How does a small protein get a grip on a surface where greasy side chains lie right beside exposed backbone? The hydrophobic groups need covering, while any amide shielded from water needs a new hydrogen-bond partner. That is the problem posed by this site on an endonuclease from Gammaproteobacteria, and we approach it with a minibinder of 93 residues. Every structure and outcome here is computed, and none comes from an experiment.

Here is the target: MNWSVYIIIASDHSLYTGITTDICRRWKQHSDGKGGARYFRGRKPTWLAYFEPGHDRSTASRREAEIKKWPKQKKQALLQSDSNQVSQLNGLLPTAT

And the starting binder: ELVTYKVEYDPEKKILILQSVSDPSKKKEFDFSGSKPTPGFPALTASSGDVEALFSKRGNRIVVQFKLKKTYAMVSFDSKENSGLIKLPADEL

This is the structural model for those sequences.
């Protein structure tokens, strides 16, 4: 159970949904542009807005696909829900330098 | 090497202070009182020089995210206490 679902607010205020086993590595990949998603070629990741740990690969993939189908307003509501555990990330996430 | 910083929030002034415990001259203040919410996300942003902070509150839980010189960092704390501690590299401020 080491997969997590996350949402990043991009520089154009859009919402990017992804999954990862290592949010620190994934954040760095998106921030550096080295191994990150193509979504961030014309946009920068600005804030990590959502974190939902406790998945396996299968459940994370299903949750990601479900969220991606939602209209933006529903994704925004998810950020305010009790399922958002971004507060559990007390500490450092590496950034590009 | 990581050193301890104190994070304190004044909810009346809407000012957040990030300050090194071992070197109090290393301090940044973030004023959210004039901040506008991020579109579609009820959170506030502020800058202090080259560094930025995002403040959000959900119930009694405050979450602050920092984009520092070399580090992206998060701290969370209860709104009854309005303070927390975080370990960051010594040269971030």
């Amino acid at each position: 159970m080491n997969w997590s679902v996350y949402i990043i607010i991009a520089s154009d205020h859009s919402l990017y949904t992804g999954i990862t086993t290592d949010i620190c590595r994934r954040w760095k990949q998106h921030s550096d542009g080295k191994g990150g998603a193509r979504y961030f070629r014309g946009r920068k990741p600005t804030w990590l807005a959502y974190f939902e740990p406790g998945h396996d690969r299968s459940t994370a993939s299903r949750r990601e696909a479900e969220i991606k189908k939602w209209p933006k307003q529903k994704k925004q509501a998810l950020l305010q829900s009790d399922s958002n555990q971004v507060s559990q990330l007390n500490g450092l996430l590496p950034t590009a330098t | 090497e990581l050193v301890t910083y104190k994070v304190e929030y004044d909810p009346e002034k809407k000012i957040l202070i990030l300050q090194s415990v071992s070197d109090p001259s290393k301090k940044k203040e973030f004023d959210f009182s004039g901040s506008k919410p991020t579109p579609g996300f009820p959170a506030l942003t502020a800058s202090s020089g080259d560094v930025e902070a995002l403040f959000s509150k959900r119930g009694n839980r405050i979450v602050v995210q920092f984009k520092l010189k070399k580090t992206y960092a998060m701290v969370s704390f209860d709104s009854k206490e309005n303070s927390g501690l975080i370990k960051l590299p010594a040269d971030e401020l």

In the starting model, the binder strand carrying Tyr72 and Met74 pairs with the target's backbone at Gly91 and Leu93. Neighboring strands cover the target's Trp47, and a loop brings binder Phe41 against the target's Ile9 and Leu79.

A script chooses the mutations, and each variant is compared with the reference, the best design so far. Mutated residues always belong to the binder, and the partners they touch belong to the target.

We begin with Gly40Thr/Arg58Lys. Loop residue Gly40 grazes Gln76, while Arg58, on a strand, lies against Gln80 and Asn84 and hydrogen-bonds to the backbone of Ser81 and Asn84. Predicted affinity is essentially unchanged. Thr40 adds hydrogen bonds to His13 and Gln76, and Lys58 keeps the backbone bonds, suggesting that either cationic side chain can serve those carbonyls. The start remains the reference.

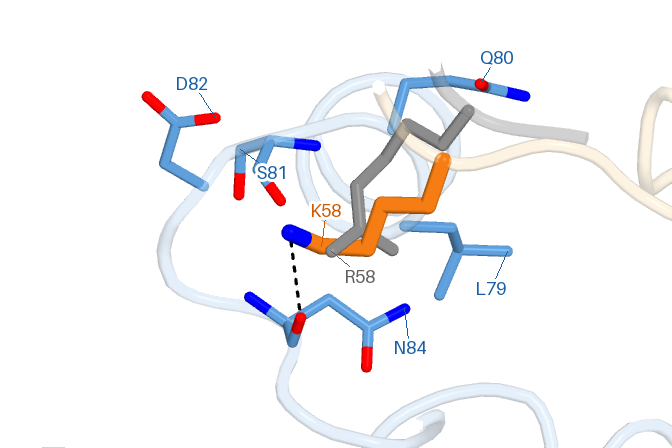
Arg58Lys beside the target's Gln80, Ser81, Asp82 and Asn84, with the old side chain gray, the new one orange and target residues blue. In every panel, a dashed line is a polar contact in that particular model; some don't hold up in repeat predictions, and the text doesn't count them.

In Thr45Leu/Lys70Asn, the strand threonine only brushes Trp47, and the loop lysine bonds to Thr95 through its backbone. The variant ranks about level. Leu45 now rests on Trp47 and Asn70 keeps the bond, but binder Lys67 lets go of Thr46, so gain and loss may cancel.

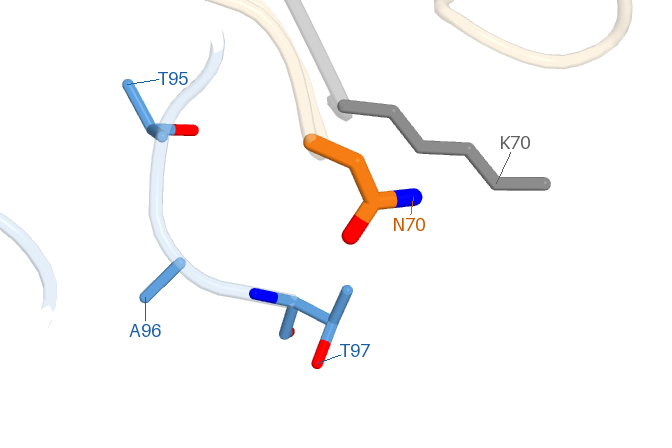
Lys70Asn near the target's Thr95, Ala96 and Thr97.

Lys70Pro/Lys87Leu changes that same Thr95 partner, along with a strand lysine that skims Leu92. The prediction hardly moves. Pro70 still bonds to Thr95, and Leu87 stays peripheral. Position 70 appears to work through its main chain, which would explain its tolerance.

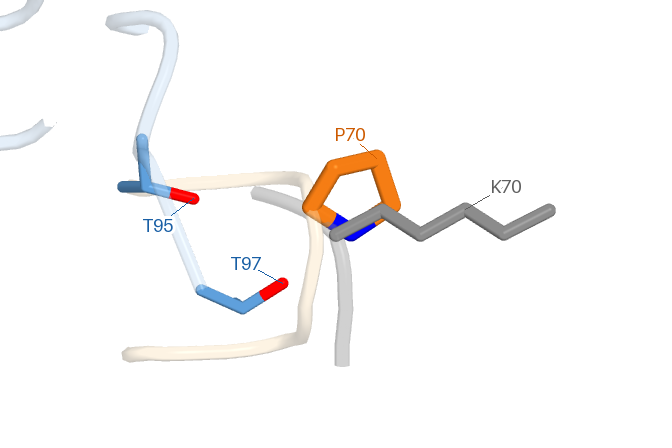
Lys70Pro with the target's Thr95 and Thr97.

Now consider Ala53Pro/Tyr72Glu. Ala53, in a strand, has only glancing contact with Trp47. Tyr72 nestles among Trp27, Trp47, Leu93 and Thr95, bonds to the Leu48 backbone and pairs its own backbone with Leu93. This variant comes out behind in the prediction. The model cannot place it reliably, so there are no new contacts to read. A carboxylate among hydrophobic groups could be responsible, as could a proline disrupting a strand.

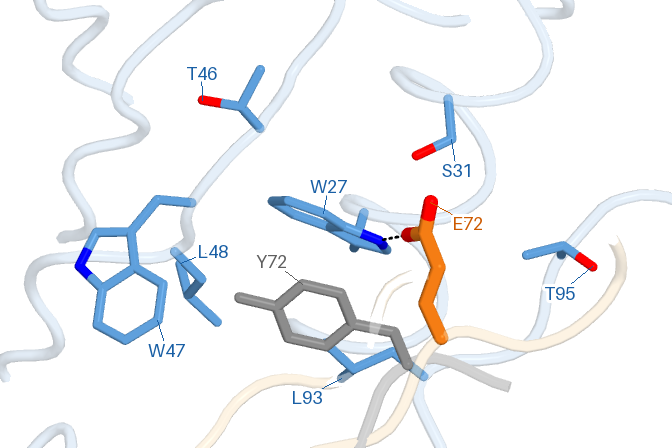
Tyr72Glu with the target's Trp27, Trp47, Leu48 and Leu93.

Lys57Thr/Leu85Ser alters two strand residues at the fringe, near Gln80 and Asn90 respectively. It ranks alongside the reference. Thr57 has no lasting partner and Ser85 remains marginal, so these side chains probably contribute little.

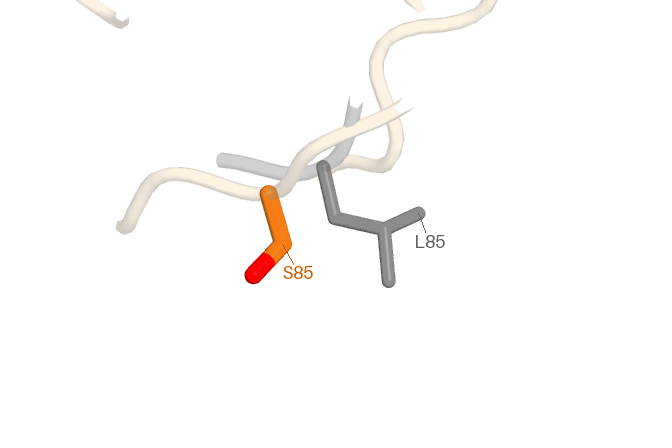
Leu85Ser, with no target residue close enough to be drawn.

With Gly40Phe/Pro42Ala we return to the loop, where the glycine grazes Gln76 and the proline leans on Gln80. Predicted affinity holds steady. Phe40 spreads across Ile9, His13, Leu15, Lys72 and Gln76, but Ala42 mostly leaves Gln80 and binder Pro39 loses His13. The ring may simply trade one set of contacts for another.

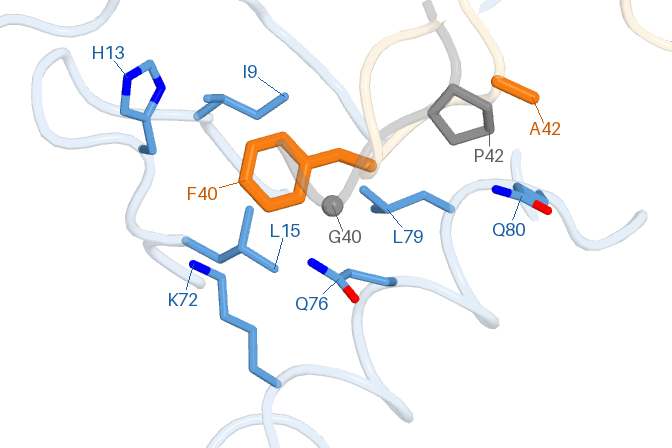
Gly40Phe/Pro42Ala against the target's Ile9, His13, Leu15, Gln76 and Gln80.

Thr45Ser/Ala73Pro replaces a light contact with Trp47 and, in the pairing strand, an alanine that skirts Gly91 through Leu93. Again the ranking is much the same. Ser45 disengages, Pro73 just reaches Leu93, and binder Tyr72 loses Trp47 and its bond to Leu48. The contacts do not explain why those losses are tolerated.

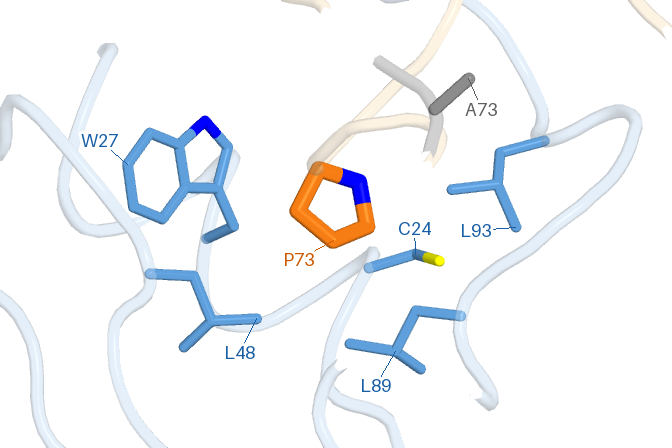
Ala73Pro near the target's Trp27, Leu48 and Leu93, with the old binder laid onto the new pose.

In Leu2Asp/Val75Leu, both on strands, the leucine rests against Leu92 and the valine is at the edge of Asn90. The variant neither gains nor loses in the prediction. Asp2 has no regular partner and Leu75 stays marginal, while binder Ser76 adds a bond to Asn90. The contact made by Leu2 seems dispensable.

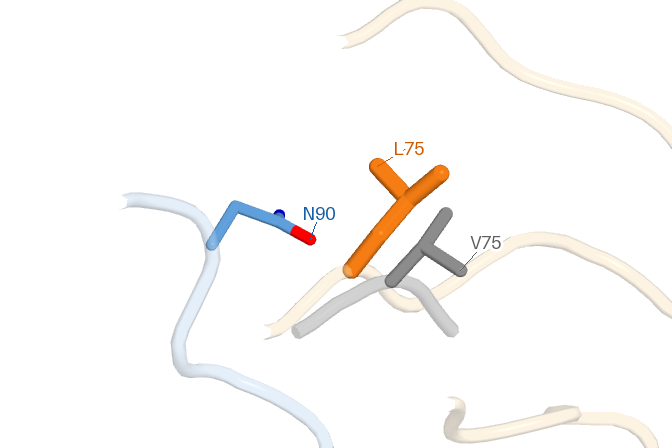
Val75Leu beside the target's Asn90.

Tyr72Gln/Ile86Thr removes the ring from between the tryptophans, together with a strand isoleucine that brushes Gly91. The result is roughly a tie. The pose shifts: Gln72 only grazes Trp27, Thr86 loses touch, and binder Met74 moves against Trp27 and Trp47. Perhaps methionine supplies the hydrophobic cover that tyrosine gave.

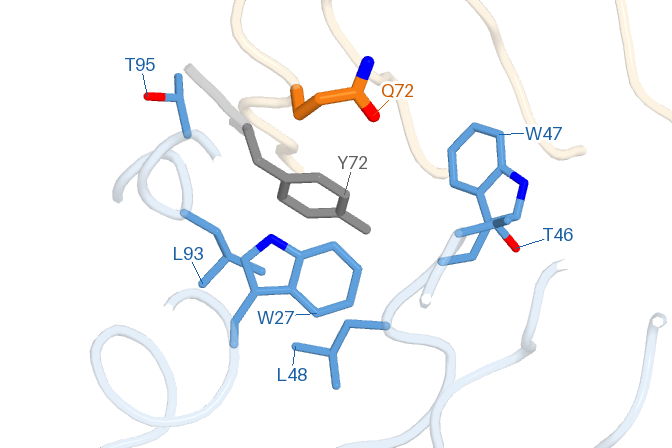
Tyr72Gln with the target's Trp27, Trp47, Leu48 and Leu93.

Thr71Ser/Leu88Ile concerns two strand residues at Leu92, the threonine firmly against it and the leucine loosely. Predicted binding stays about where it was. Ser71 preserves the contact and Ile88 does not, so the threonine's methyl looks unnecessary. We are still comparing against the starting design.

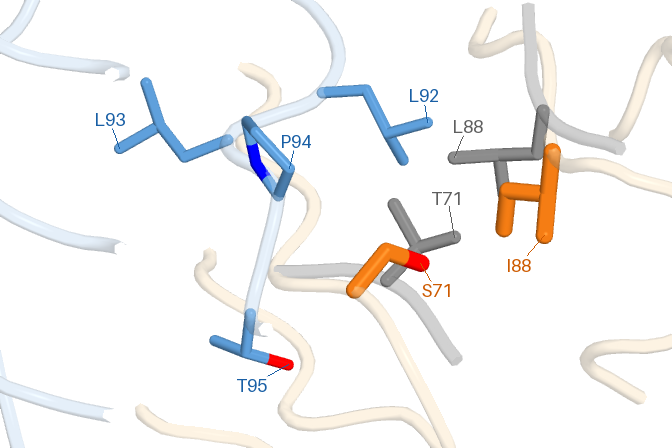
Thr71Ser/Leu88Ile near the target's Leu92, Leu93, Pro94 and Thr95.

Thr71Ser/Met74Ile repeats that serine at Leu92 and changes the methionine, which touches Leu48, Val86 and Leu89 and pairs with the Gly91 backbone. This one is predicted to bind more tightly, and both mutations enter the reference. Ile74 keeps the pairing and settles against Leu89 and Leu93, Ser71 holds Leu92, and binder Arg58 gains a salt bridge to Asp82. Isoleucine is less flexible than methionine and favors strands. Since the serine brought no gain with its earlier partner, Ile74 is the likelier cause, though it is not tested alone.

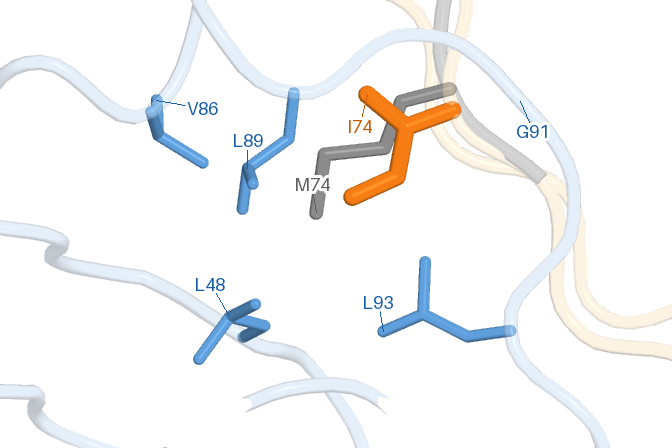
Met74Ile among the target's Leu48, Val86, Leu89, Gly91 and Leu93.

Next is Tyr72Arg/Leu85Arg. The tyrosine now sits against Trp27, Trp47 and Leu93, with its backbone pairing and Leu48 bond intact, and the leucine is just within reach of Asn90. Predicted affinity falls sharply. The binder shifts, Arg72 retains only a backbone bond to Thr95, and Arg85 finds no stable partner. Burying a charge among the tryptophans would be costly, which may drive the displacement.

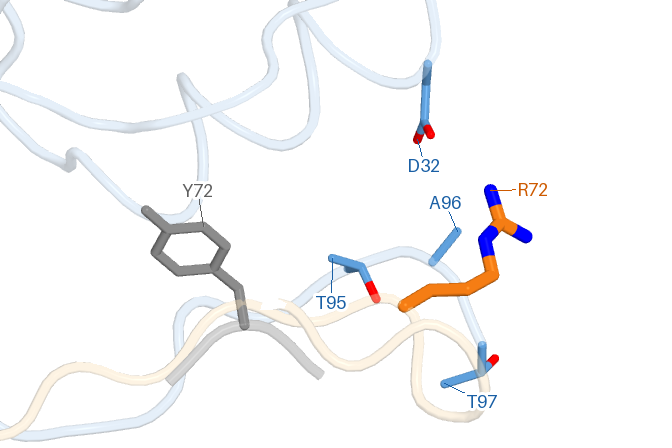
Tyr72Arg near the target's Asp32, Thr95 and Ala96, with the old binder laid onto the new pose.

Lys69Ile/Tyr72Glu combines a loop lysine that has no persistent contact with the same tyrosine between Trp27 and Trp47. The variant ranks far lower. Ile69 remains unengaged, and the strand slides so that Glu72 pairs with Thr95 while binder Ile74 takes over at Leu93. This hollow seems to reject either sign of charge.

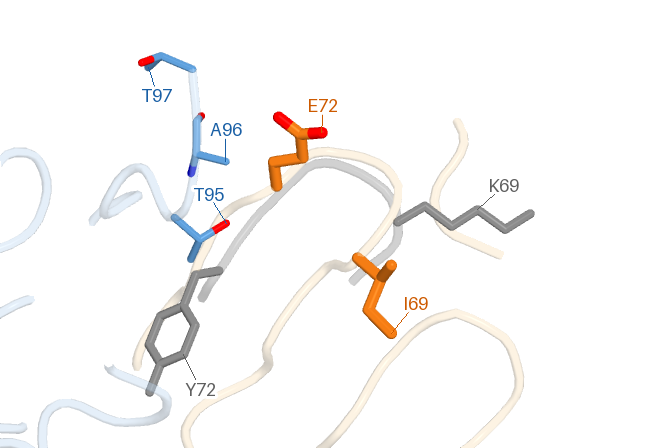
Lys69Ile/Tyr72Glu near the target's Thr95, Ala96 and Thr97, with the old binder laid onto the new pose.

In Gly40Gln/Leu54Phe, the glycine lies lightly by Gln76 and Leu79, and the strand leucine presses on Trp47. The pair comes out well behind in the prediction. Gln40 reaches His13, but Phe54 only skims Thr46 and Trp47, and binder Phe41 moves from Leu79 toward those two residues. Position 40 has accepted larger side chains before, so I suspect a poor fit of the ring at 54, without being able to separate the two.

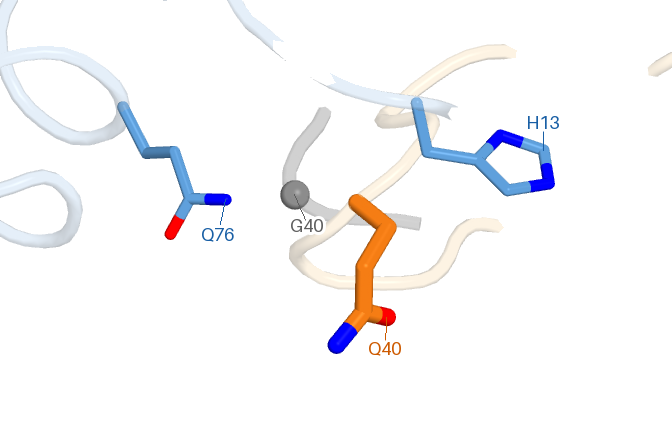
Gly40Gln beside the target's His13 and Gln76.

Lys67Phe/Ser76Asn changes two strand residues. The lysine now lies along Trp47, and the serine touches Ser87 and hydrogen-bonds with it and Asn90. The variant is predicted to bind much more weakly. Yet Phe67 covers Thr46 and Trp47, and Asn76 adds a bond to the Leu89 backbone. Elsewhere, binder Glu52 leaves Trp47 and the salt bridge to Asp82 breaks. The added bulk may disturb the overall seating, but the local contacts do not explain so large a drop.

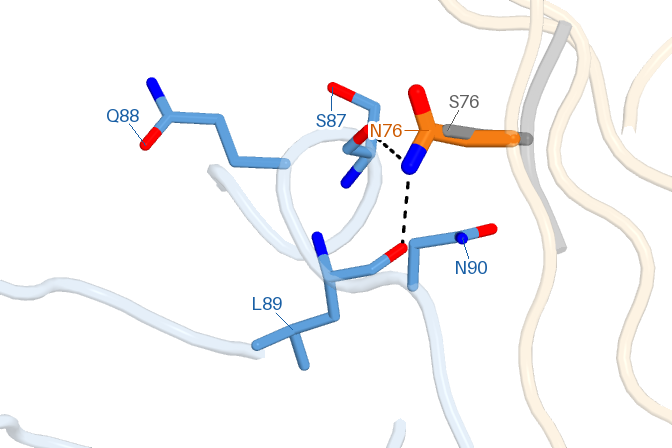
Ser76Asn by the target's Ser87, Gln88, Leu89 and Asn90.

Back in the loop, Thr38Leu/Phe41Tyr replaces an unengaged threonine and the ring that meets Ile9, Ala49 and Leu79. Predicted affinity rises, and we carry both mutations forward. Leu38 lightly touches Ile9 and Trp47, while Tyr41 holds Ile9 and Leu79 but gives up Ala49. A little extra hydrophobic cover or the new hydroxyl may help, though these small changes do not establish which.

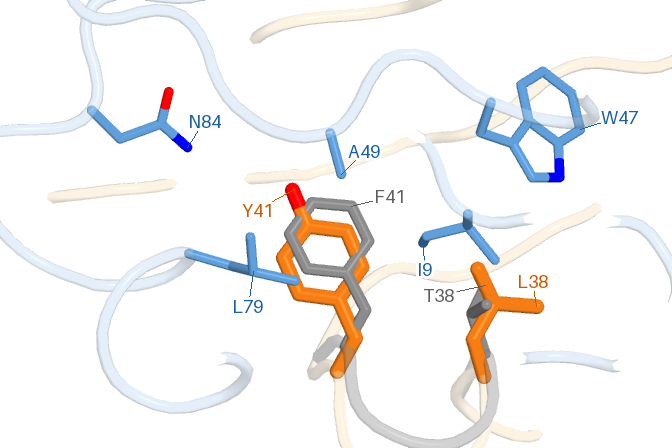
Thr38Leu/Phe41Tyr with the target's Ile9, Trp47, Ala49 and Leu79.

Thr45Val/Tyr72Lys takes on two residues that both now contact Trp47, the tyrosine also meeting Trp27 and Leu93. It ranks lower. Val45 keeps its contact, but the pose moves, and Lys72 abandons the hydrophobic cluster for hydrogen bonds with Trp27 and the Ser31 backbone. Once more, a charged group apparently seeks polar partners at the expense of the fit.

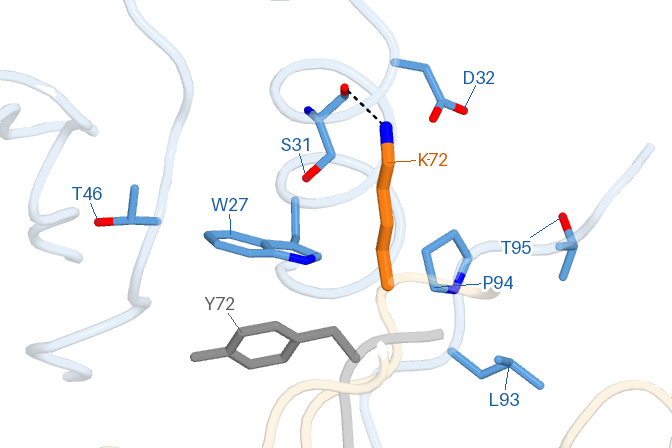
Tyr72Lys near the target's Trp27, Ser31, Asp32 and Leu93.

Lys70Asn/Tyr72Leu revisits the backbone link to Thr95 and the ring among Trp27, Trp47 and Leu93. This variant comes out ahead in the prediction and becomes the reference. Leu72 keeps all those partners and the strand pairing, giving up the hydroxyl's bond to Leu48. Asn70 and binder Ser71 add backbone bonding to Thr95, and binder Ile74 reaches Leu48. A compact hydrophobe may let the strand seat more closely. The earlier tie with Asn70 points toward leucine, although the two could cooperate.

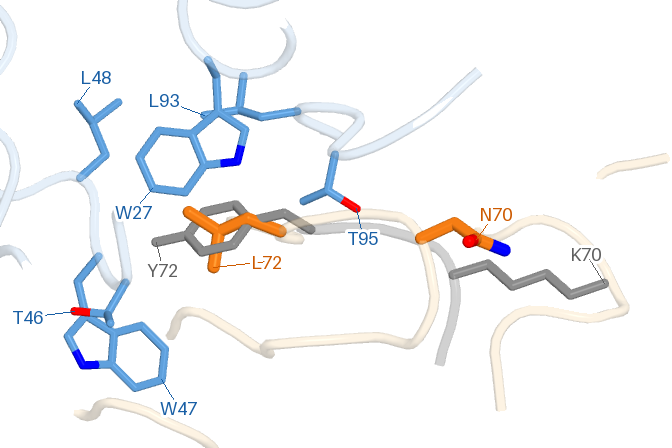
Lys70Asn/Tyr72Leu with the target's Trp27, Trp47, Leu93 and Thr95.

In Pro39Val/Ala73Glu, the loop proline rests on His13 and the strand alanine skirts Gly91 and Leu92. Predicted affinity falls a long way. Glu73 lies against Leu92 and bonds to its backbone, but Val39 loses the target. Binder Tyr41 also loses a bond to the His13 backbone that it has in the reference, and the salt bridge to Asp82 disappears. Proline may hold the loop in shape, or the new charge may sit badly beside leucine.

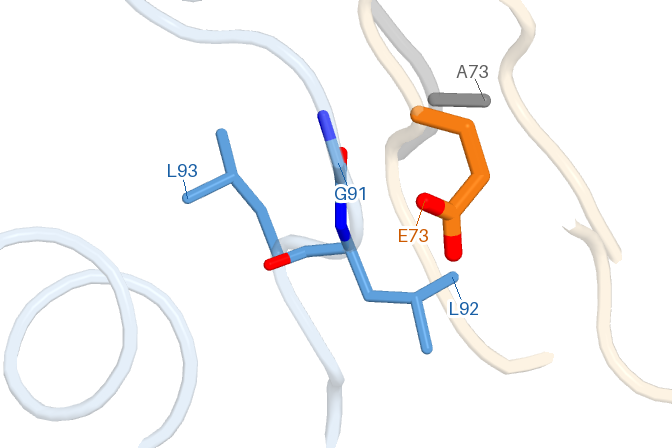
Ala73Glu alongside the target's Gly91, Leu92 and Leu93.

The best design overall therefore carries Thr38Leu/Phe41Tyr/Lys70Asn/Thr71Ser/Tyr72Leu/Met74Ile. It ranks far above the start, and its interface is predicted with confidence.

Its sequence is: ELVTYKVEYDPEKKILILQSVSDPSKKKEFDFSGSKPLPGYPALTASSGDVEALFSKRGNRIVVQFKLKNSLAIVSFDSKENSGLIKLPADEL

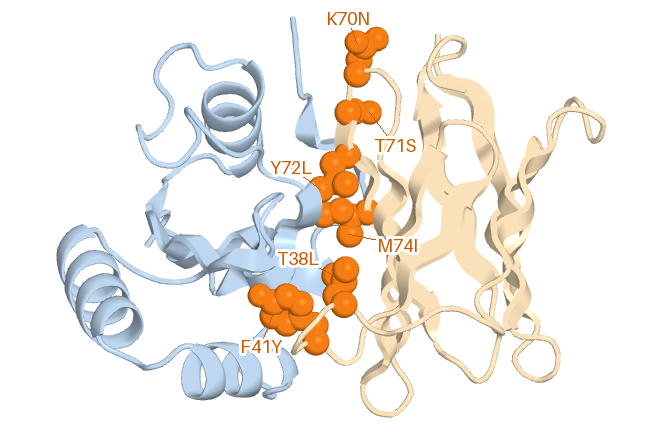
The whole final complex, with the target pale blue, the binder pale orange and side chains that differ from the start as orange spheres.

So what does this target want? The predictions favor a binder strand paired with its backbone at Gly91, Leu93 and Thr95, presenting compact hydrophobic side chains. Leucine at binder position 72 fits among the target's Trp27, Trp47 and Leu93, and isoleucine at 74 meets Leu48, Leu89 and Leu93. Position 70 contributes mainly backbone, and serine suffices at 71.

Around that strand, the favored binder keeps Leu54, Gln65 and Lys67 over the target's Trp47, a small Ser76 bonding to its Ser87 and Asn90, and Arg58 within reach of its Asp82. In the loop, Pro39 rests on the target's His13, and an aromatic ring at 41 covers Ile9 and Leu79.

Above all, the predictions argue against charge at binder position 72: neutral glutamine is tolerated, but every variant with a charged residue there ranks lower. With less certainty, because the mutations come in pairs, they discourage extra bulk at 54, 67 and 76, loss of Pro39, and glutamate at 73. They favor added contacts only when the rest of the interface stays seated.